Student: The target is the transcription elongation factor GreA from Mycoplasmatota: MELNKNYLTQEGFKQLEKELENLIQVKRPEIIRLLQEARDQGDLSENADYDAAKAQQGEIETRIAEIQDILANAKLISDHQAKTKVTKVSLGSTVEIYDYSSKSNEKYTIVGTLEANPEEHKISNESPLALAIYGRLIGDECDVVGIEVPYRVKILKISNR

The starting design is a 92-residue minibinder: NLIVSFYLSILKPLVSISNLLFRIRDEISKKEDDDDVDEEEILFQKNIVLKILAIVTAMELLVIEKLDYYDYHHHDDDHVLDQDYDVLTSDQ

Predicted starting complex, target first:
């Protein structure tokens, strides 16, 4: 349960609520009217316009369901701590690190294992790097272990979304 | 049509409920502007409203899909098309 929970700041929560309201009160009625107009048009254009409107309806309803699932499973992270006090690396954090072995800066977002995607720079919260930096603060130096060649990183920035 | 009338009788109350739930959420959100607000209590209240809203809006979608199948969409706009299929009006 805790490994896969969605963590939101209060600001992130409010933004999703606003998007949800717009989708339900504005976008959904709008697409319903477009579907009616497409069906009332007549022979050939009816199918093409109707198919396009149906696809848009699917996108709207999918986004509604996504937001409702996120909000139902959300665990609120205090914006107060994130903005005015020391921020710790946590699930959902975007972390910029300095890798001492490669002498380069790297940026990753820590996510649940099912959401990991190297191309989007999303690493599992169970990965060796995530385990090394989890719960640490800006400026901490951490050893990434549990791999063939351990290496050292320094936390440069932490951003929570 | 009896089928359309049935789904309309379900949809209208559902929309009214979802609109009310958004107003309740707005009232809860006004409390967030208070410097002394208990964030956990506000989230709890919002979570209850959001869970109910999810159920109601999912029911709205199901009814809307049925009305779309039965050609309902013009009844709520006060714009009534008399061009229904003749299946219901064929009395000869």
């Amino acid at each position: 349960m805790e490994l896969n929970k969605n963590y939101l700041t209060q600001e992130g929560f409010k933004q999703l609520e606003k998007e949800l309201e717009n989708l339900i009160q504005v976008k959904r009625p709008e697409i319903i009217r477009l579907l009616q107009e497409a069906r009332d048009q007549g022979d050939l254009s009816e199918n093409a316009d109707y198919d396009a409107a149906k696809a848009q309806q699917g996108e709207i309803e999918t986004r509604i369901a996504e937001i409702q699932d996120i909000l139902a499973n959300a665990k609120l992270i205090s914006d107060h701590q994130a903005k005015t006090k020391v921020t710790k690396v946590s699930l959902g954090s975007t972390v910029e690190i300095y890798d001492y072995s490669s002498k380069s800066n790297e940026k990753y977002t820590i996510v649940g294992t099912l959401e990991a995607n190297p191309e989007e720079h999303k690493i599992s919260n169970e990965s060796p790097l995530a385990l090394a930096i989890y719960g640490r603060l800006i400026g901490d130096e951490c050893d990434v272990v549990g791999i063939e060649v351990p290496y050292r990183v320094k936390i440069l920035k932490i951003s929570n979304r | 049509n009896l089928i359309v009338s049935f789904y309309l009788s379900i949809l209208k109350p559902l929309v009214s409920i979802s609109n009310l739930l958004f107003r309740i959420r707005d009232e809860i959100s006004k409390k967030e502007d208070d410097d002394d607000v208990d964030e956990e209590e506000i989230l709890f209240q919002k979570n209850i409203v959001l869970k109910i809203l999810a159920i109601v809006t999912a029911m709205e979608l199901l009814v809307i899909e049925k009305l779309d199948y039965y050609d309902y969409h013009h009844h709520d706009d006060d714009h009534v098309l008399d061009q229904d299929y003749d299946v219901l009006t064929s009395d000869q």

Where do they meet?

Tutor: Mostly along GreA's helices. Binder helix 1 lies against target Glu21, Ile24 and Gln25, while helix 2 runs from target Phe13 and Leu71, past Arg28, to Arg39 and Lys54. All structures and effects on binding here are computed, not measured. Each step edits the best binder so far, the parent sequence.

Student: In helix 2, Glu60 forms a salt bridge with target Arg28, and Leu61 rests against target Glu61. With glutamate 60 to glutamine and leucine 61 to glutamine, is the complex more or less stable?

Tutor: Less stable, by prediction, with no reliable binding arrangement. Losing the charge pair, the nonpolar packing or both may be responsible.

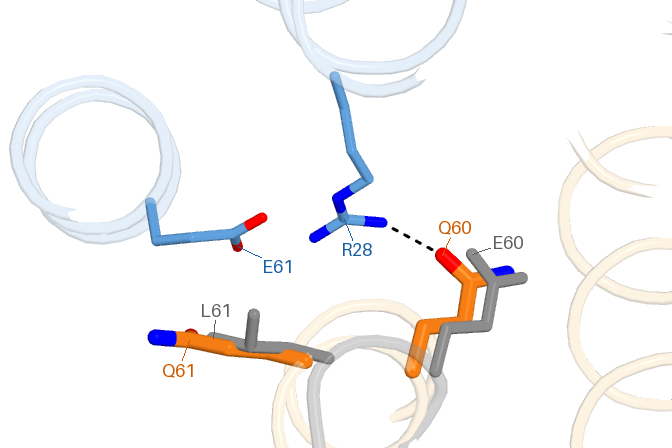
Glutamate 60 and leucine 61 to glutamine near target Arg28 and Glu61, with old side chains gray, new ones orange and target residues blue. These views use one predicted model apiece and draw its polar contacts as dashes; the text goes by what most predictions agree on, which may be fewer bonds.

Student: Helix 1's Glu32 pairs with target Lys14. Is binding up, down or flat after glutamate 32 to threonine and leucine 61 to aspartate?

Tutor: Predicted to be far down, and the binder's placement is uncertain. Aspartate may repel target Glu61, while threonine cannot keep the salt bridge.

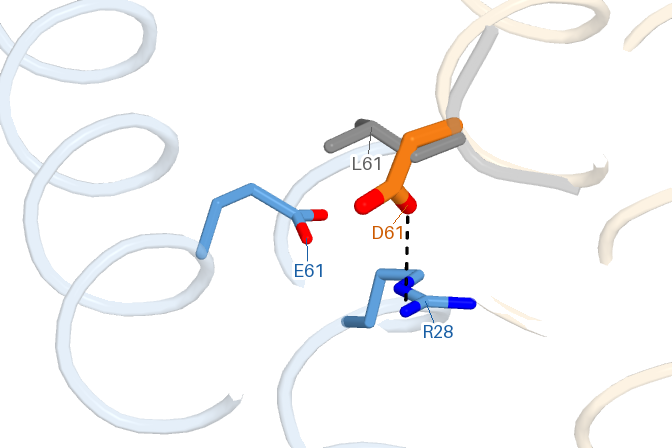
Leucine 61 to aspartate, near target Arg28 and Glu61.

Student: Should I expect a boost from glutamate 32 to leucine and leucine 53 to alanine? Leu53, in helix 2, grazes target Leu20 and Gln68.

Tutor: No, expect a steep decline. No dependable complex emerges, perhaps because the pairing with target Lys14 goes along with some nonpolar bulk.

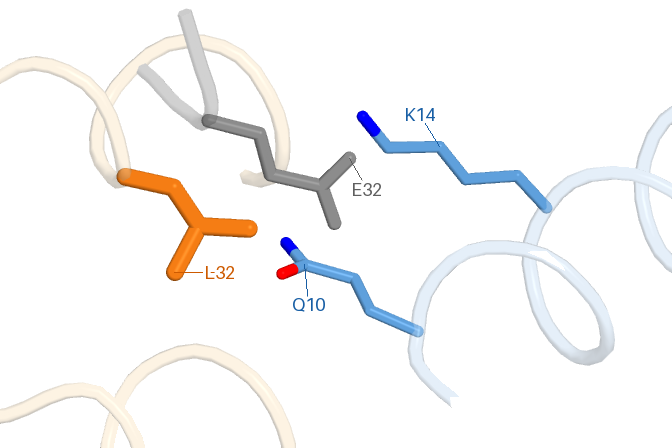
Glutamate 32 to leucine, overlaid on the parent's pose near target Gln10 and Lys14.

Student: In helix 2, Glu39 has no steady contact, and Asp68 pairs with target Arg39 and Lys54. How stable is the complex with glutamate 39 to proline and aspartate 68 to glutamate?

Tutor: More stable in the model, so this becomes the parent sequence. Glu68 keeps target Lys54 and hydrogen-bonds to target Gln57. Its longer reach may help, though the proline could contribute indirectly.

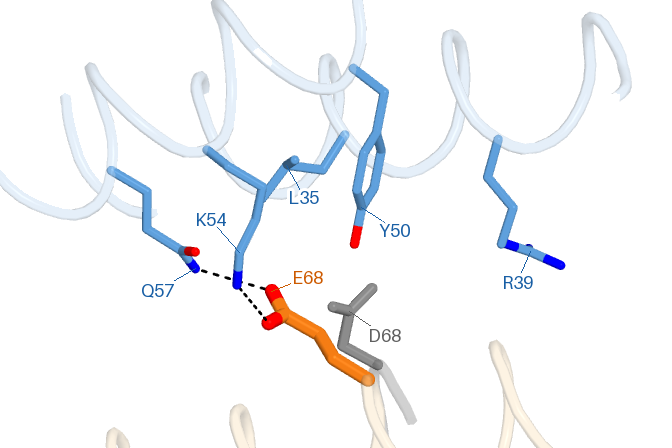
Aspartate 68 to glutamate, near target Arg39, Lys54 and Gln57.

Student: Helix 1's Phe22 covers target Glu21, Ile24 and Gln25, and helix 2's Tyr72 meets target Arg39 and Leu44. Which way does binding go after phenylalanine 22 to serine and tyrosine 72 to isoleucine?

Tutor: Sharply down, by prediction, with no convincing fit. Removing both rings probably strips packing from widely separated patches.

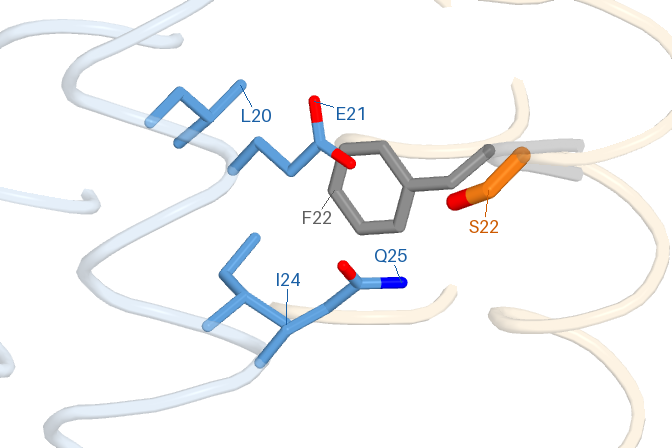
Phenylalanine 22 to serine, overlaid on the parent's pose near target Glu21, Ile24 and Gln25.

Student: Along helix 2, Leu50 touches target Phe13 and Glu17, and Ala54 touches target Gln68. Should leucine 50 to proline with leucine 61 to alanine boost binding?

Tutor: No, expect a large decline, without a trustworthy pose. Proline likely distorts the middle of the helix, and alanine offers target Glu61 less surface than leucine.

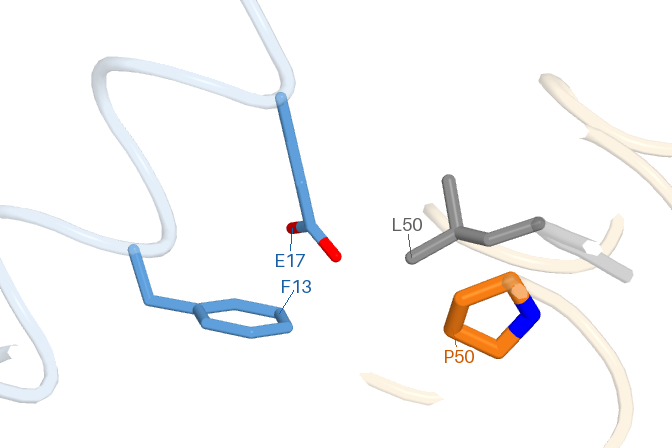
Leucine 50 to proline, near target Phe13 and Glu17.

Student: At those helix 2 contacts, would leucine 50 to arginine and alanine 54 to asparagine make the complex more or less stable?

Tutor: Much less stable, as modelled, and its geometry is unresolved. Arginine may bury charge beside target Phe13, and asparagine may crowd target Gln68.

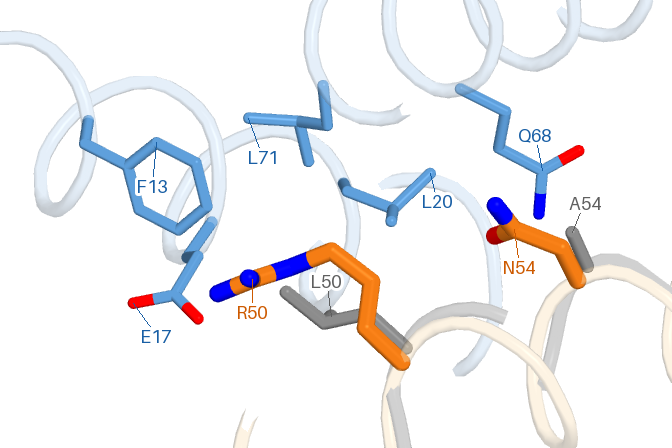
Leucine 50 to arginine and alanine 54 to asparagine, overlaid on the parent's pose near target Phe13, Glu17 and Gln68.

Student: Early in helix 2, Glu40 brushes target Lys83 and Leu43 sits against target Leu76. Up, down or flat after glutamate 40 to isoleucine and leucine 43 to glycine?

Tutor: Far down in the prediction. Neither new residue holds a contact. Glycine probably both removes packing and loosens the helix.

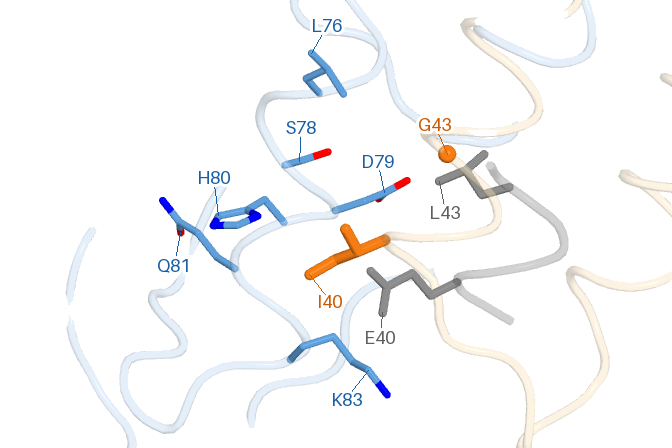
Glutamate 40 to isoleucine and leucine 43 to glycine, near target Leu76 and Lys83.

Student: In helix 1, Asn19 hydrogen-bonds to target Gln25 and Arg25 pairs with target Glu21. Is a boost likely from asparagine 19 to serine and arginine 25 to histidine?

Tutor: No, expect a large drop. Ser19 only skims target Gln25, and His25 leans on target Glu17. Both seem too short for the old bonds, and histidine is mostly uncharged.

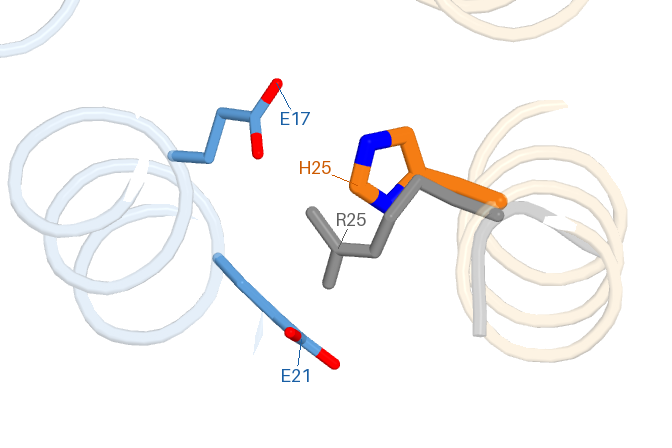
Arginine 25 to histidine, near target Glu17 and Glu21.

Student: What happens to stability with glutamate 40 to aspartate, near target Lys83, and tyrosine 72 to histidine, at target Arg39 and Leu44?

Tutor: It is predicted to be about equal, so the parent sequence stays. Asp40 has no steady partner and His72 just grazes target Arg39, suggesting the old contacts are dispensable here.

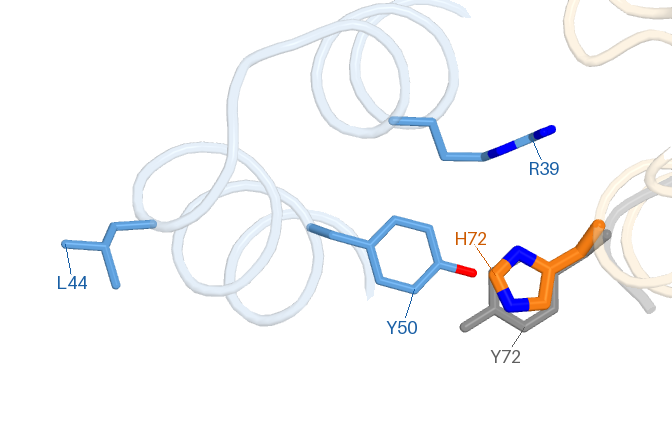
Tyrosine 72 to histidine, near target Arg39, Leu44 and Tyr50.

Student: Helix 1's Asp26 sits near the like-charged target Glu21, and Leu53 brushes target Gln68. Where does binding go after aspartate 26 to asparagine and leucine 53 to histidine?

Tutor: Down, computationally. Asn26 has no lasting contact, and His53 skims target Ile24 and Gln68. Binder His79 gains a hydrogen bond to target Gln36, but binder Arg25 loses its salt bridge to target Glu21, which may outweigh the relieved repulsion.

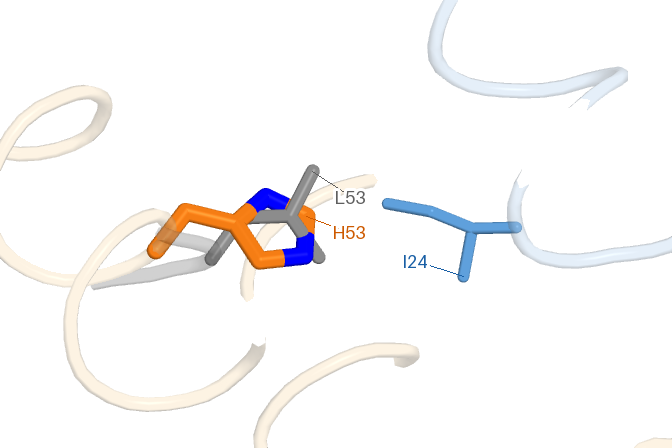
Leucine 53 to histidine, near target Ile24.

Student: Should I expect a gain from phenylalanine 22 to asparagine, on the target's Ile24 patch, and glutamate 40 to leucine, near its Lys83?

Tutor: No, expect a severe decline, with no settled placement. Since position 40 contacts so little, the missing ring is the likelier cause.

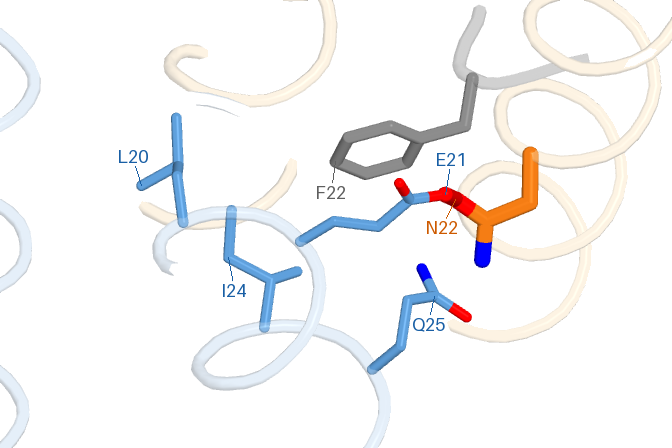
Phenylalanine 22 to asparagine, near target Glu21, Ile24 and Gln25.

Student: Glu68 bonds with target Lys54 and Gln57, while His75, in a binder loop, has no steady partner. More or less stable with glutamate 68 to leucine and histidine 75 to proline?

Tutor: More stable by prediction, and both edits enter the parent sequence. Leu68 meets target Ile32, Pro75 meets target Arg39, and binder Glu65 takes over target Lys54 and Gln57. The design apparently adds packing while preserving the polar bonds.

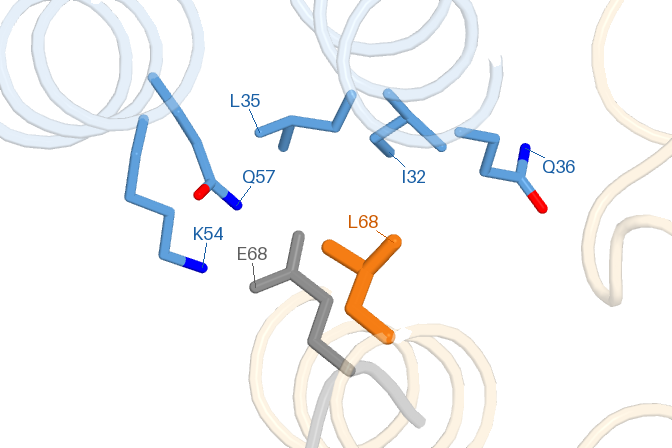
Glutamate 68 to leucine, near target Ile32, Lys54 and Gln57.

Student: Besides that Pro75 contact, helix 3's Leu81 touches target Ile32 and has a backbone hydrogen bond with target Gln36. Up, down or flat after proline 75 to leucine and leucine 81 to lysine?

Tutor: Down in the model. Both positions disengage, and binder His74 and Asp77 lose backbone hydrogen bonds to target Arg39. Proline may have shaped the loop, and lysine probably suits the nonpolar patch poorly.

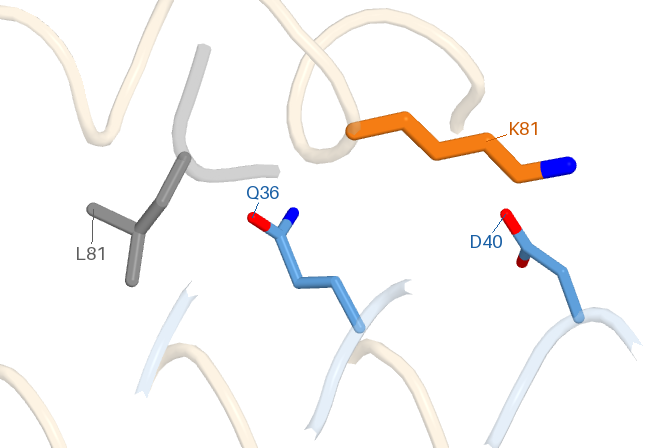
Leucine 81 to lysine near target Gln36 and Asp40, with the old binder overlaid on the new pose.

Student: Binder Glu32 still pairs with target Lys14, and Leu68 contacts target Ile32. Should glutamate 32 to serine and leucine 68 to isoleucine help?

Tutor: No, expect a decline. Ser32 loses contact, Ile68 shifts to target Lys54, and Pro75 leaves target Arg39. The lost salt bridge or isoleucine's different branching could explain it.

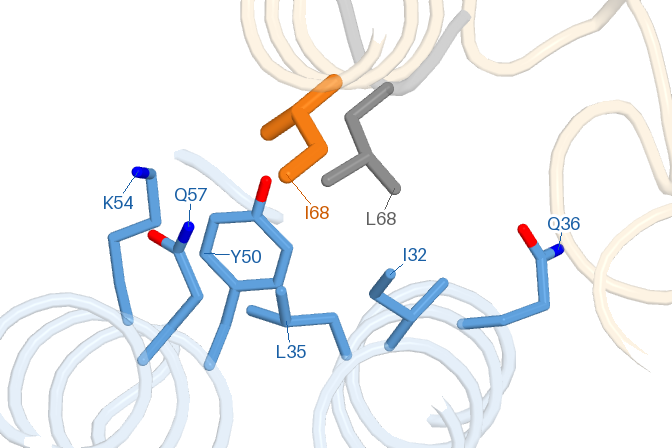
Leucine 68 to isoleucine, near target Ile32, Leu35 and Lys54.

Student: Leu50 now lies against target Phe13 and Leu71, and helix 3's Asp84 lacks a steady contact. More or less stable with leucine 50 to tyrosine and aspartate 84 to isoleucine?

Tutor: More stable, as computed, giving a new parent sequence. Tyr50 contacts target Phe13, Glu17, Leu20, Leu71 and Ala72, hydrogen-bonding to that glutamate, while Ile84 reaches target Ile32. Fuller coverage of either patch may be the reason.

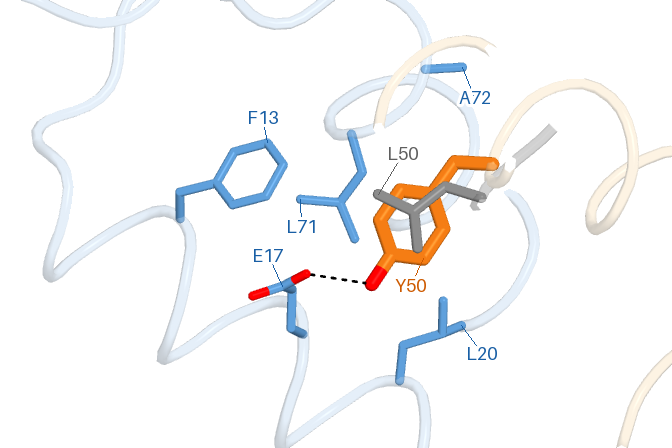
Leucine 50 to tyrosine, among target Phe13, Glu17, Leu20, Leu71 and Ala72.

Student: Helix 2's Thr57 hydrogen-bonds with target Arg28 and Gln68. Helix 3's Tyr85 covers target Pro29 and Arg33, hydrogen-bonding to the latter. Which way after threonine 57 to serine and tyrosine 85 to histidine?

Tutor: Predicted binding is flat, so neither edit is kept. Ser57 bonds to target Arg28 and His85 covers the same pair, so these similar side chains seem to preserve enough.

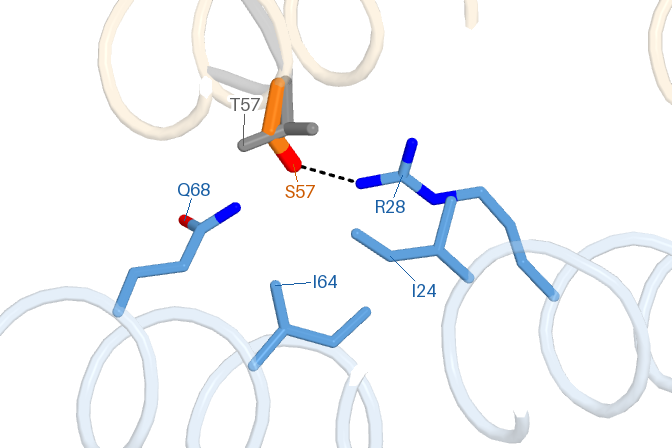
Threonine 57 to serine, near target Arg28 and Gln68.

Student: Should I expect a boost from phenylalanine 22 to tyrosine, on the target's Ile24 patch, and tyrosine 50 to glutamate, on its Phe13 patch?

Tutor: No, expect a decline. Tyr22 only brushes target Ile24 and Gln25, while Glu50 lies against target Gln68, Leu71 and Ala72. Reduced packing and repulsion from target Glu17 are plausible causes.

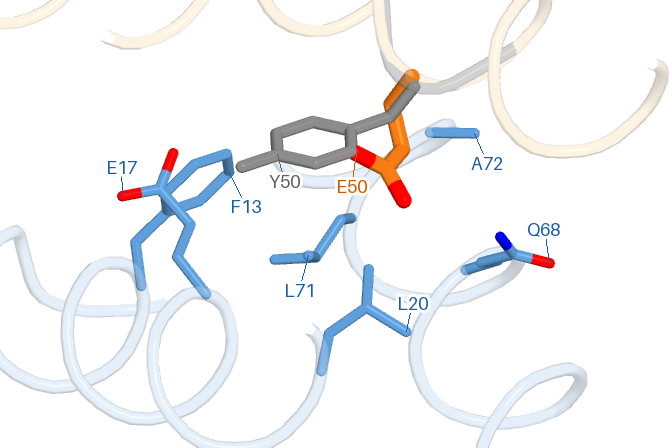
Tyrosine 50 to glutamate, near target Phe13, Glu17, Gln68 and Leu71.

Student: Which design ranks best overall?

Tutor: The one carrying Pro39, Tyr50, Leu68, Pro75 and Ile84, which has a confidently modelled interface and is predicted to bind far better than the start: NLIVSFYLSILKPLVSISNLLFRIRDEISKKEDDDDVDPEEILFQKNIVYKILAIVTAMELLVIEKLLYYDYHHPDDDHVLDQIYDVLTSDQ

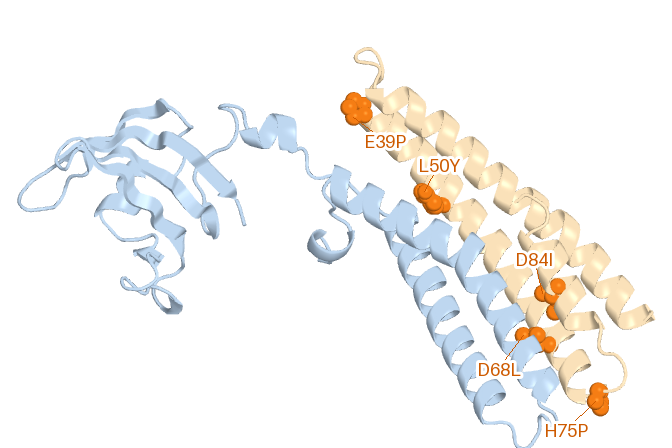
The final complex, with the target pale blue, the binder pale orange and side chains that differ from the start as orange spheres.

Student: So what does GreA want from a binder?

Tutor: The predictions favor rings at binder positions 22 and 50: phenylalanine against target Ile24, and tyrosine by target Phe13 and Glu17. They favor nonpolar side chains at 43, 61, 68, 81 and 84, the last three around target Ile32 and Leu35, with proline at 75 beside target Arg39. Around that packing, binder Arg25, Glu32 and Glu60 supply opposite charges for target Glu21, Lys14 and Arg28.

Because the edits come in pairs, these individual roles are inferences. Binder positions 40, 57, 72 and 85 appear to tolerate similar residues. The predictions disfavor small polar residues at 22, charge at 50, polar residues at 61, broken salt bridges, and glycine or proline where helix 2 packs against the target.